Changing a minibinder against a DUF1398 protein

The target is a DUF1398 domain-containing protein from Planctomycetia.

Target sequence: MKRLMGITYKDWVVKFGLDPKKHYHSEDSKRGFSFFIETNEFLFIDEVLASINIYNFPAASNIPGFVFPVETGFEKLLAILAAEGIDWELYQEYSYEHWVVIKLLQQGLLYEFQFDFDDHTLKLQRVRLERDRDRI

Starting binder sequence: RARIRRRLRRRYRLYPFIAPLPDGSTFVALVLEDPEAGTARIAVAKLAPGDVEPVTVEIRADDVTFTVIRSLDEDGEVVIEVIEN

Co-folded model of the target and the binder:
Amino acid sequence: MKRLMGITYKDWVVKFGLDPKKHYHSEDSKRGFSFFIETNEFLFIDEVLASINIYNFPAASNIPGFVFPVETGFEKLLAILAAEGIDWELYQEYSYEHWVVIKLLQQGLLYEFQFDFDDHTLKLQRVRLERDRDRI
Amino acid sequence: RARIRRRLRRRYRLYPFIAPLPDGSTFVALVLEDPEAGTARIAVAKLAPGDVEPVTVEIRADDVTFTVIRSLDEDGEVVIEVIEN
Repeated sequence: MKRLMGITYKDWVVKFGLDPKKHYHSEDSKRGFSFFIETNEFLFIDEVLASINIYNFPAASNIPGFVFPVETGFEKLLAILAAEGIDWELYQEYSYEHWVVIKLLQQGLLYEFQFDFDDHTLKLQRVRLERDRDRI
Repeated sequence: RARIRRRLRRRYRLYPFIAPLPDGSTFVALVLEDPEAGTARIAVAKLAPGDVEPVTVEIRADDVTFTVIRSLDEDGEVVIEVIEN
């Protein structure tokens, strides 16, 4: 998954065997667009992959190199990370109000949990990876 | 198997999320809901490993502080006590 960052749109379409005519393609700025596969977003800036946002966790198994836990329960996910020896930290910059964000230290993945006001649980809402802007 | 005992004013509702870590520490995320305001805040703490002695940590949520106390009950189960200061 991290190896995909900075891939060109053309190479990415070929790598996934995608038909651009069959997938949602949003152009919302002068330099960027999003390509969606089953709700999961691939943001391209200047024709290179800049971020991946995973909302549909069952479909994430189709992303090359995505082999990480996607347990939607907060306590259970942390237990799985510990059992698999995956190091993480609280990502304080994005943890606010009713959100908890943890970062997988070696993978760079952000797991974003939101408190559900209806059933009072912390639910995984997004797994995100962004291109390191200091290394463009 | 952790139990939560709370000493909070009626304003807040507390929802704890507790994960034991392999090094014997305990990660605690506390969601403090204000149902009258329709808001919530999350406070997090990592409680160091302890034998039978209580471990105490202060955490802040907005303009309110909380004391979180980790101890063991008579059956050896973890008890988390949250006290609004």

Every structure here, and every gain, loss or tie in binding, is computed rather than measured.

Q: The binder's Y15, on strand 2, rests against the target's F115 and H120. Is the Y15N mutant predicted to bind less or more avidly than the starting design?

A: Far less avidly, and no reliable bound arrangement emerges. Asparagine is short and polar, so it probably cannot replace the broad face that tyrosine offers the two target rings. Y15 stays.

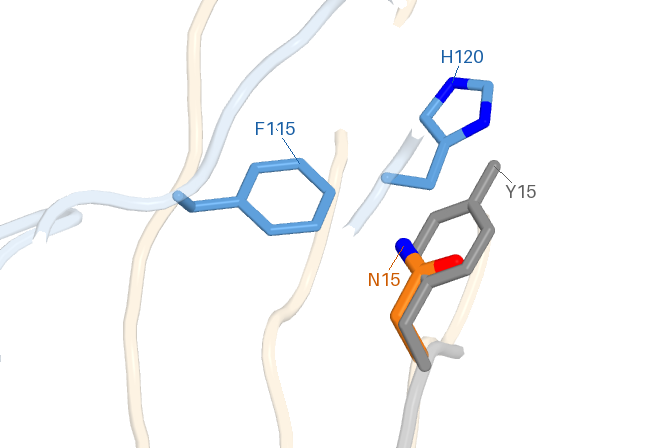
Y15N overlaid on the earlier pose near target F115 and H120, with the old side chain gray, the new one orange and target residues blue. Only one of the repeated predictions is pictured each time, with dashes for its possible hydrogen bonds; some don't hold up in repeat predictions, and the text doesn't count them.

Q: On the same strand, the binder's F17 nestles among the target's F74, E75, F115, T121 and L122. Should F17W be considered a gain-of-binding mutant?

A: No, it is predicted to lose a great deal of binding, and its placement becomes uncertain. Tryptophan is still aromatic, but its double ring may be too large for this pocket. F17 is kept.

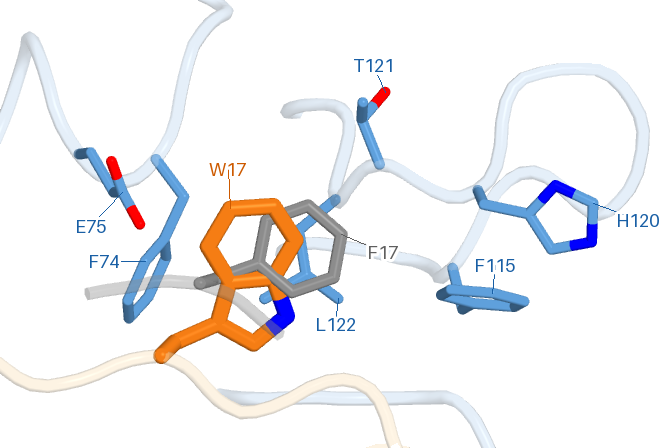
F17W among target F74, E75, F115, T121 and L122.

Q: The binder's I42, on strand 4, touches the target's H98, W99 and V100 and forms a backbone hydrogen bond with its E97. How does I42Q alter the interaction?

A: The modelled interaction is about as strong as before. Glutamine keeps the E97 bond, touches target S95 and V100, and hydrogen bonds to the backbone of S95 and W99. The polar bonds plausibly offset the lost hydrophobic packing. The starting design remains the current lead.

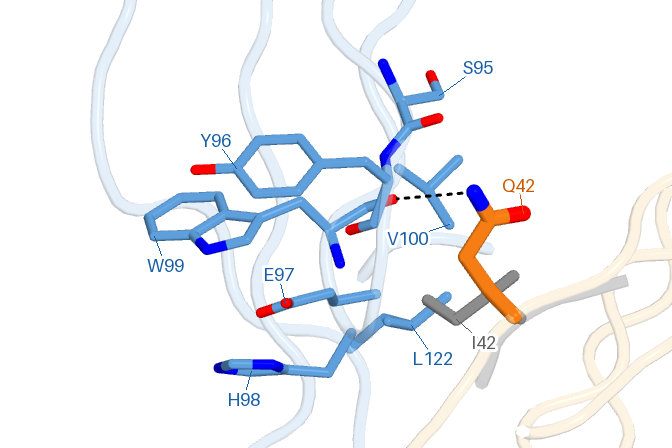
I42Q beside target S95, E97, H98, W99 and V100.

Q: Next door, the binder's R41 lies against the target's E97. Is R41E favourable or unfavourable for binding?

A: Neither; it looks neutral in the prediction and is not adopted. Glutamate also touches E97, while binder F27 reaches target L90 and binder A40 reaches target F115. Since reversing the charge costs nothing evident, attraction to E97 probably contributes little.

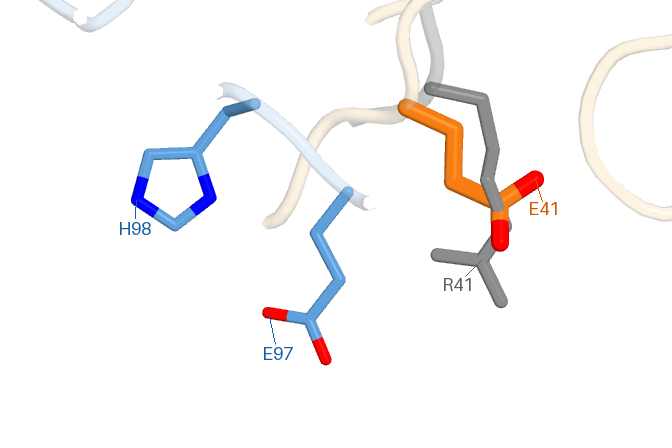
R41E near target E97 and H98.

Q: How does I42Y, replacing the binder isoleucine that meets target E97 through V100, alter recognition of the target?

A: Predicted recognition worsens, with no dependable docking. The site accepts isoleucine or flexible glutamine, so a bulky, rigid ring may simply not fit. The change is dropped.

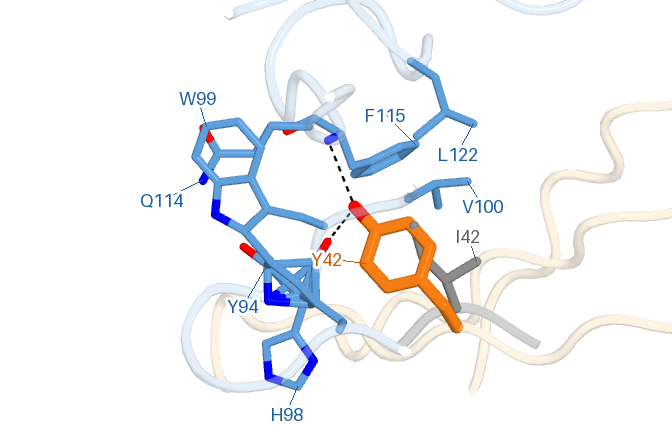
I42Y with target H98, W99, V100 and their neighbours.

Q: The binder's R70, on strand 6, has no lasting contact with the target. If the R70F mutant were made, would it lose grip?

A: No, its grip is expected to tighten, and it becomes the current lead. F70 makes no lasting contact either, but binder E33 now meets target F115 and F117, and binder A40 meets F115. The effect may be indirect, perhaps through the binder's own sheet; the contacts do not reveal how.

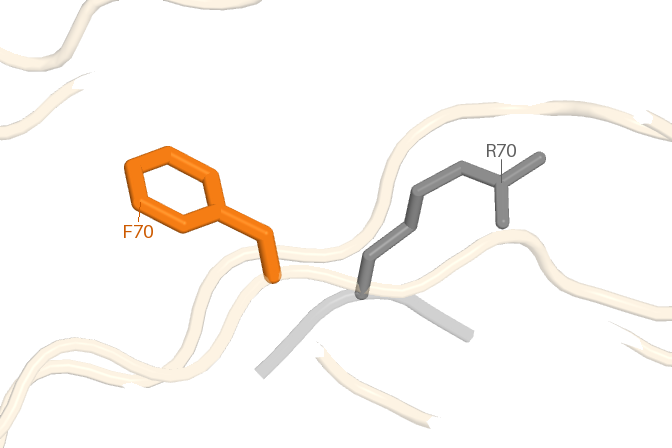
R70F, with the old binder overlaid on the new pose and no target residue close enough to draw.

Q: The binder's I18, on strand 2, hydrogen bonds through its backbone to the target's E75. Would I18D bind less or more avidly than the current lead?

A: About equally avidly, by prediction, so I18 stays. Aspartate only grazes E75, and the binder shifts. Its Y15, A19 and F27 pick up target F117, E75 and V100 respectively, while its A19, F27 and E33 let go of L78, W88 and F115. These exchanges appear to cancel out.

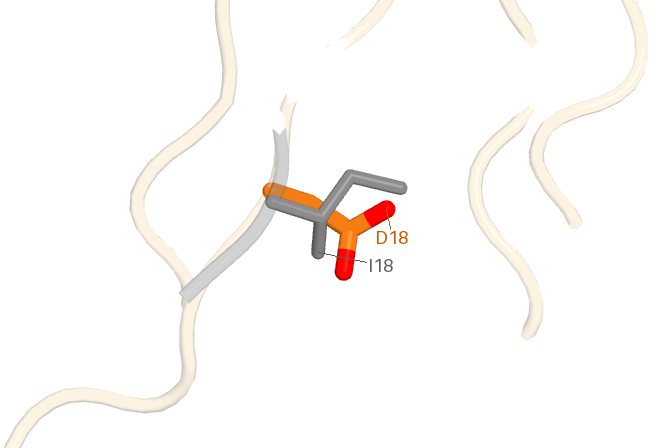
I18D, with the old binder overlaid on the new pose and no target residue near enough to show.

Q: The binder's A29, on strand 3, makes no regular contact with the target. Should A29L count as a gain-of-binding mutant?

A: Yes, it gains predicted binding and joins R70F in the current lead. Leucine reaches the target's F74 and V100, probably filling a hydrophobic gap that alanine leaves open. Binder P20 also meets target A79, and binder A40 trades target F115 for H98. The gain comes even though binder I42 loses its E97 bond and its H98 contact.

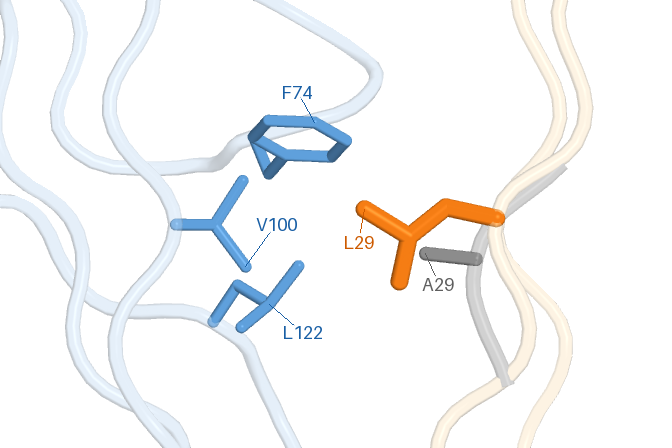
A29L facing target F74, V100 and L122.

Q: In the current lead, binder F17 sits against target F74, E75, T121 and L122. How does F17L alter the interaction?

A: The computed interaction is greatly diminished, with no trustworthy pose, and the change is discarded. Leucine is hydrophobic but smaller and not flat. Taken with tryptophan, this suggests that the pocket selects for phenylalanine's size and shape.

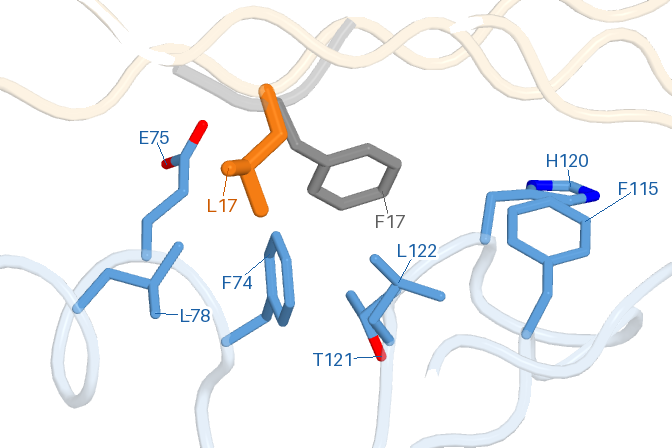
F17L overlaid on the earlier pose among target F74, E75, T121 and L122.

Q: Is F17E, in that same target pocket beside F74 and L122, favourable or unfavourable?

A: Strongly unfavourable in the prediction, again without a credible complex. Glutamate lacks the ring and would probably bury a negative charge among nonpolar groups, close to the target's acidic E75. F17 remains.

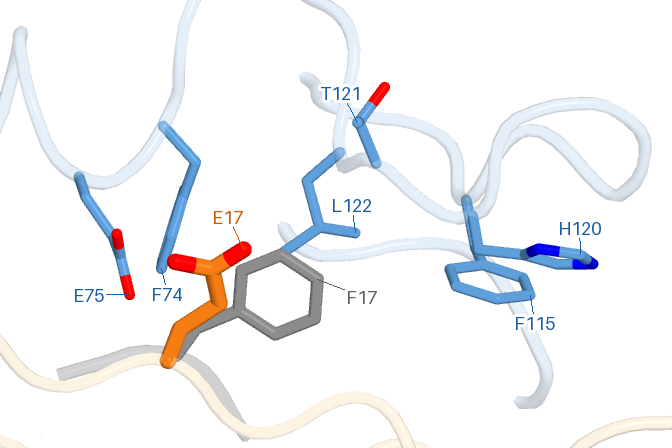
F17E overlaid on the earlier pose near target F74, E75 and L122.

Q: The binder's L21, on strand 2, leans on target W88, and its A40, on strand 4, touches target H98 and F117. How does L21Q + A40V alter recognition?

A: Modelled recognition worsens, and neither change is kept. Q21 hardly reaches W88, V40 adds target F115 to alanine's contacts, and binder P20 loses target A79. Weaker packing on W88 or crowding by valine could be responsible, but the pair cannot be separated.

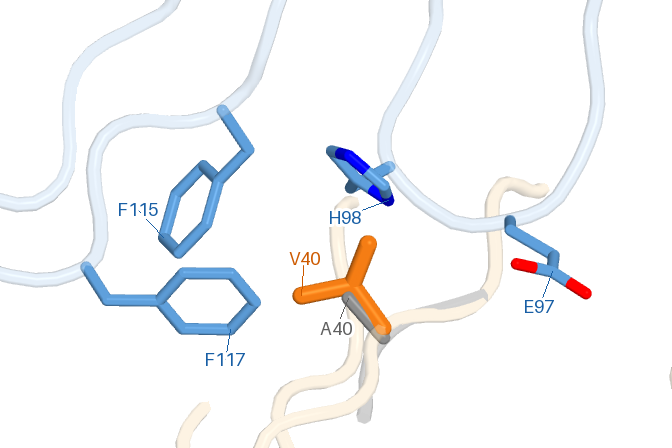
A40V beside target H98, F115 and F117.

Q: The binder's E33, on strand 3, lies against target F115 and F117. Would the E33D mutant lose grip?

A: Yes, its predicted grip loosens, so E33 stays. Aspartate touches the same rings, leaving the loss unexplained by contacts alone. Its shorter chain may offer them less nonpolar surface and hold the charge in a poorer spot.

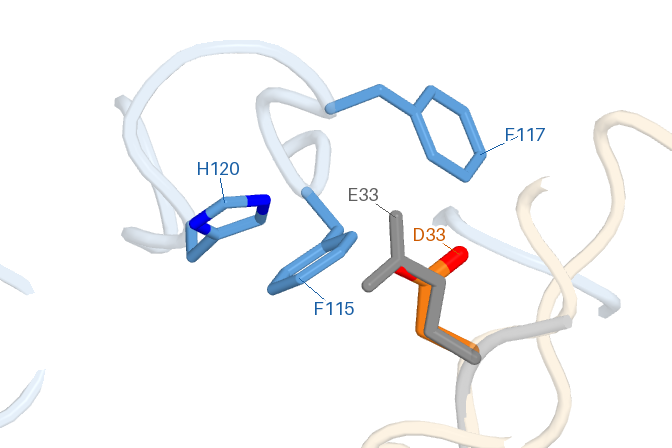
E33D near target F115, F117 and H120.

Q: Binder L21 still rests on target W88, while binder I42 now touches target S95 and V100. Would L21K + I42Q bind less or more avidly than the current lead?

A: More avidly, according to the prediction, and both changes are carried forward. K21 keeps the packing on W88, hydrogen bonds to its backbone and forms a salt bridge with target E89. Q42 touches target S95 and Y96 and hydrogen bonds to the backbone of E97 and W99. Binder P20 and P22 gain target A82 and G85 respectively, and binder F27 swaps target L78 for L90.

Lysine seems well suited here, with a long hydrocarbon stem for the ring and a positive tip for the acid. Still, it is never tried alone, and I42Q was neutral in an earlier background, so the credit belongs to the pair.

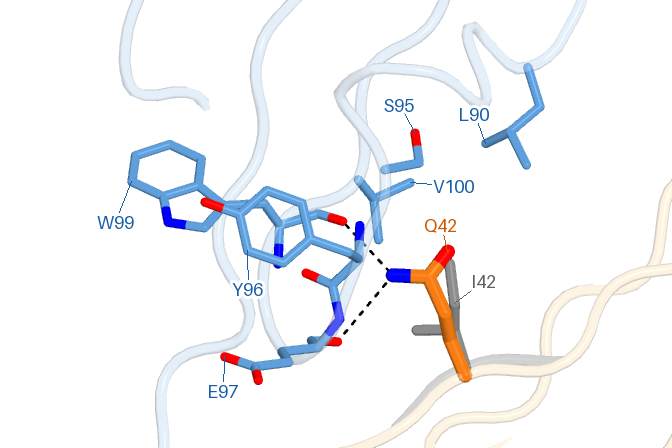
I42Q with target S95, Y96, E97 and W99.

Q: The binder's R41 now only brushes target E97. Should R41L be considered a gain-of-binding mutant?

A: No, predicted binding is about the same, and R41 is retained. Leucine is just as loosely in touch with E97, and apparently finds no hydrophobic surface to use.

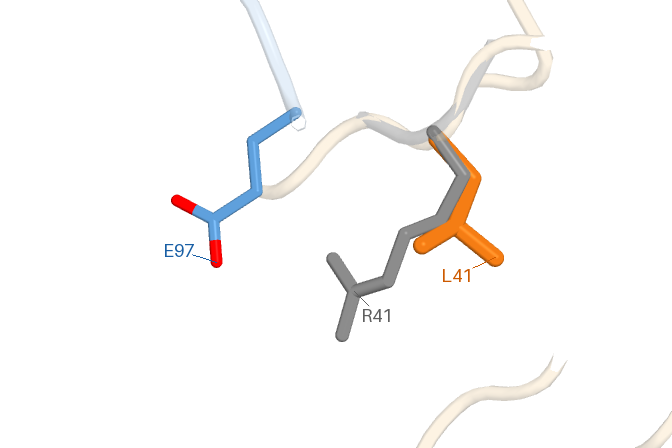
R41L near target E97.

Q: How does R41Q, at that same glancing contact with target E97, alter the interaction?

A: It leaves the computed interaction essentially unaltered and is not taken up. Glutamine also just skims E97. With positive, negative, hydrophobic and polar residues faring alike, this side chain probably does little at the interface.

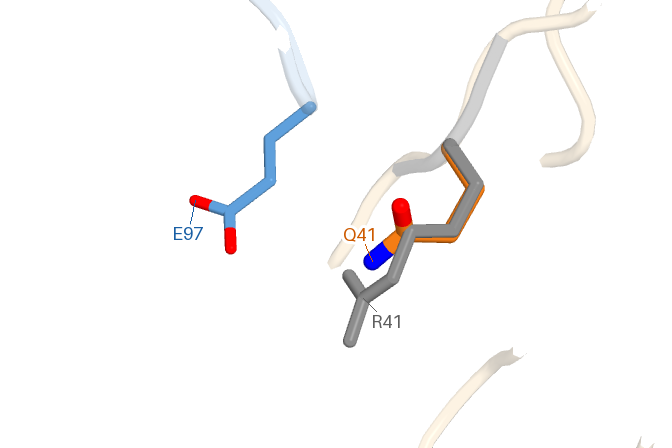
R41Q near target E97.

Q: Is E33Q, at the binder glutamate lying on target F115 and F117, favourable or unfavourable?

A: Neither; it is predicted to be roughly neutral, and the current lead stands. Glutamine keeps both contacts and adds a hydrogen bond to the F117 backbone, without evident benefit. Set beside E33D, this suggests that length matters more here than charge.

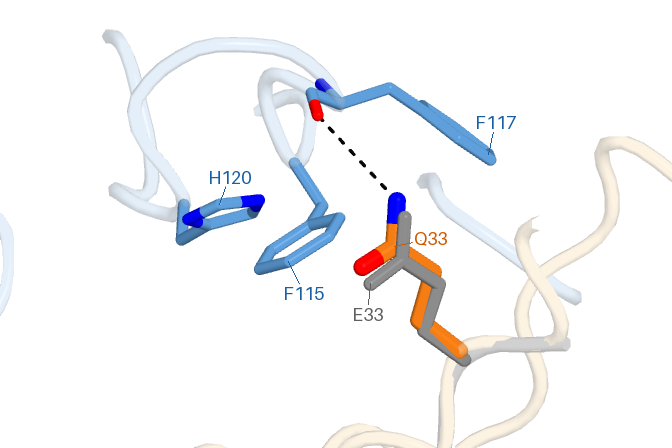
E33Q beside target F115, F117 and H120.

The best design overall is L21K + A29L + I42Q + R70F. It is predicted to bind far better than the start, with a confidently modelled interface.

Final binder sequence: RARIRRRLRRRYRLYPFIAPKPDGSTFVLLVLEDPEAGTARQAVAKLAPGDVEPVTVEIRADDVTFTVIFSLDEDGEVVIEVIEN

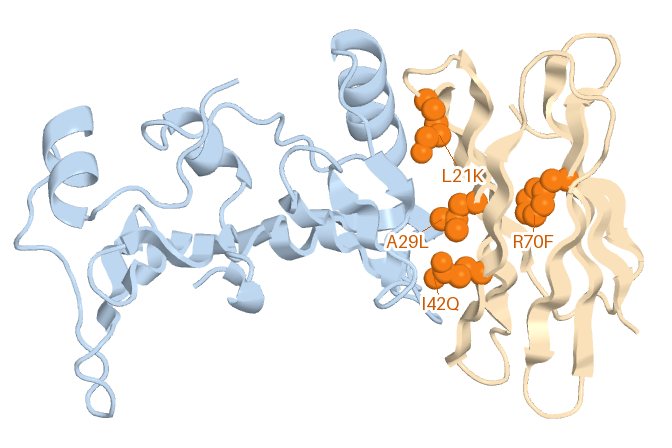
The final complex, with the target pale blue, the binder pale orange and side chains that differ from the start as orange spheres.

Against this target, the predictions favour an aromatic anchor on binder strand 2: phenylalanine at 17, in the pocket around target F74 and L122, and tyrosine at 15, against target F115 and H120. Binder F27, V31 and V44 extend the nonpolar surface, though they are untested, and leucine beats alanine at 29, facing target V100.

Around this core, the predictions favour lysine at binder 21, by target W88 and E89, together with glutamine at 42, bonding to the target backbone. Binder 33 appears to need the length of glutamate or glutamine against target F115 and F117. Phenylalanine at binder 70 helps without direct contact, while 41 tolerates varied chemistry and 18 accepts aspartate.

The predictions argue against a larger, smaller or charged replacement for binder F17, asparagine at 15, tyrosine at 42, aspartate at 33, and the pairing of glutamine at 21 with valine at 40.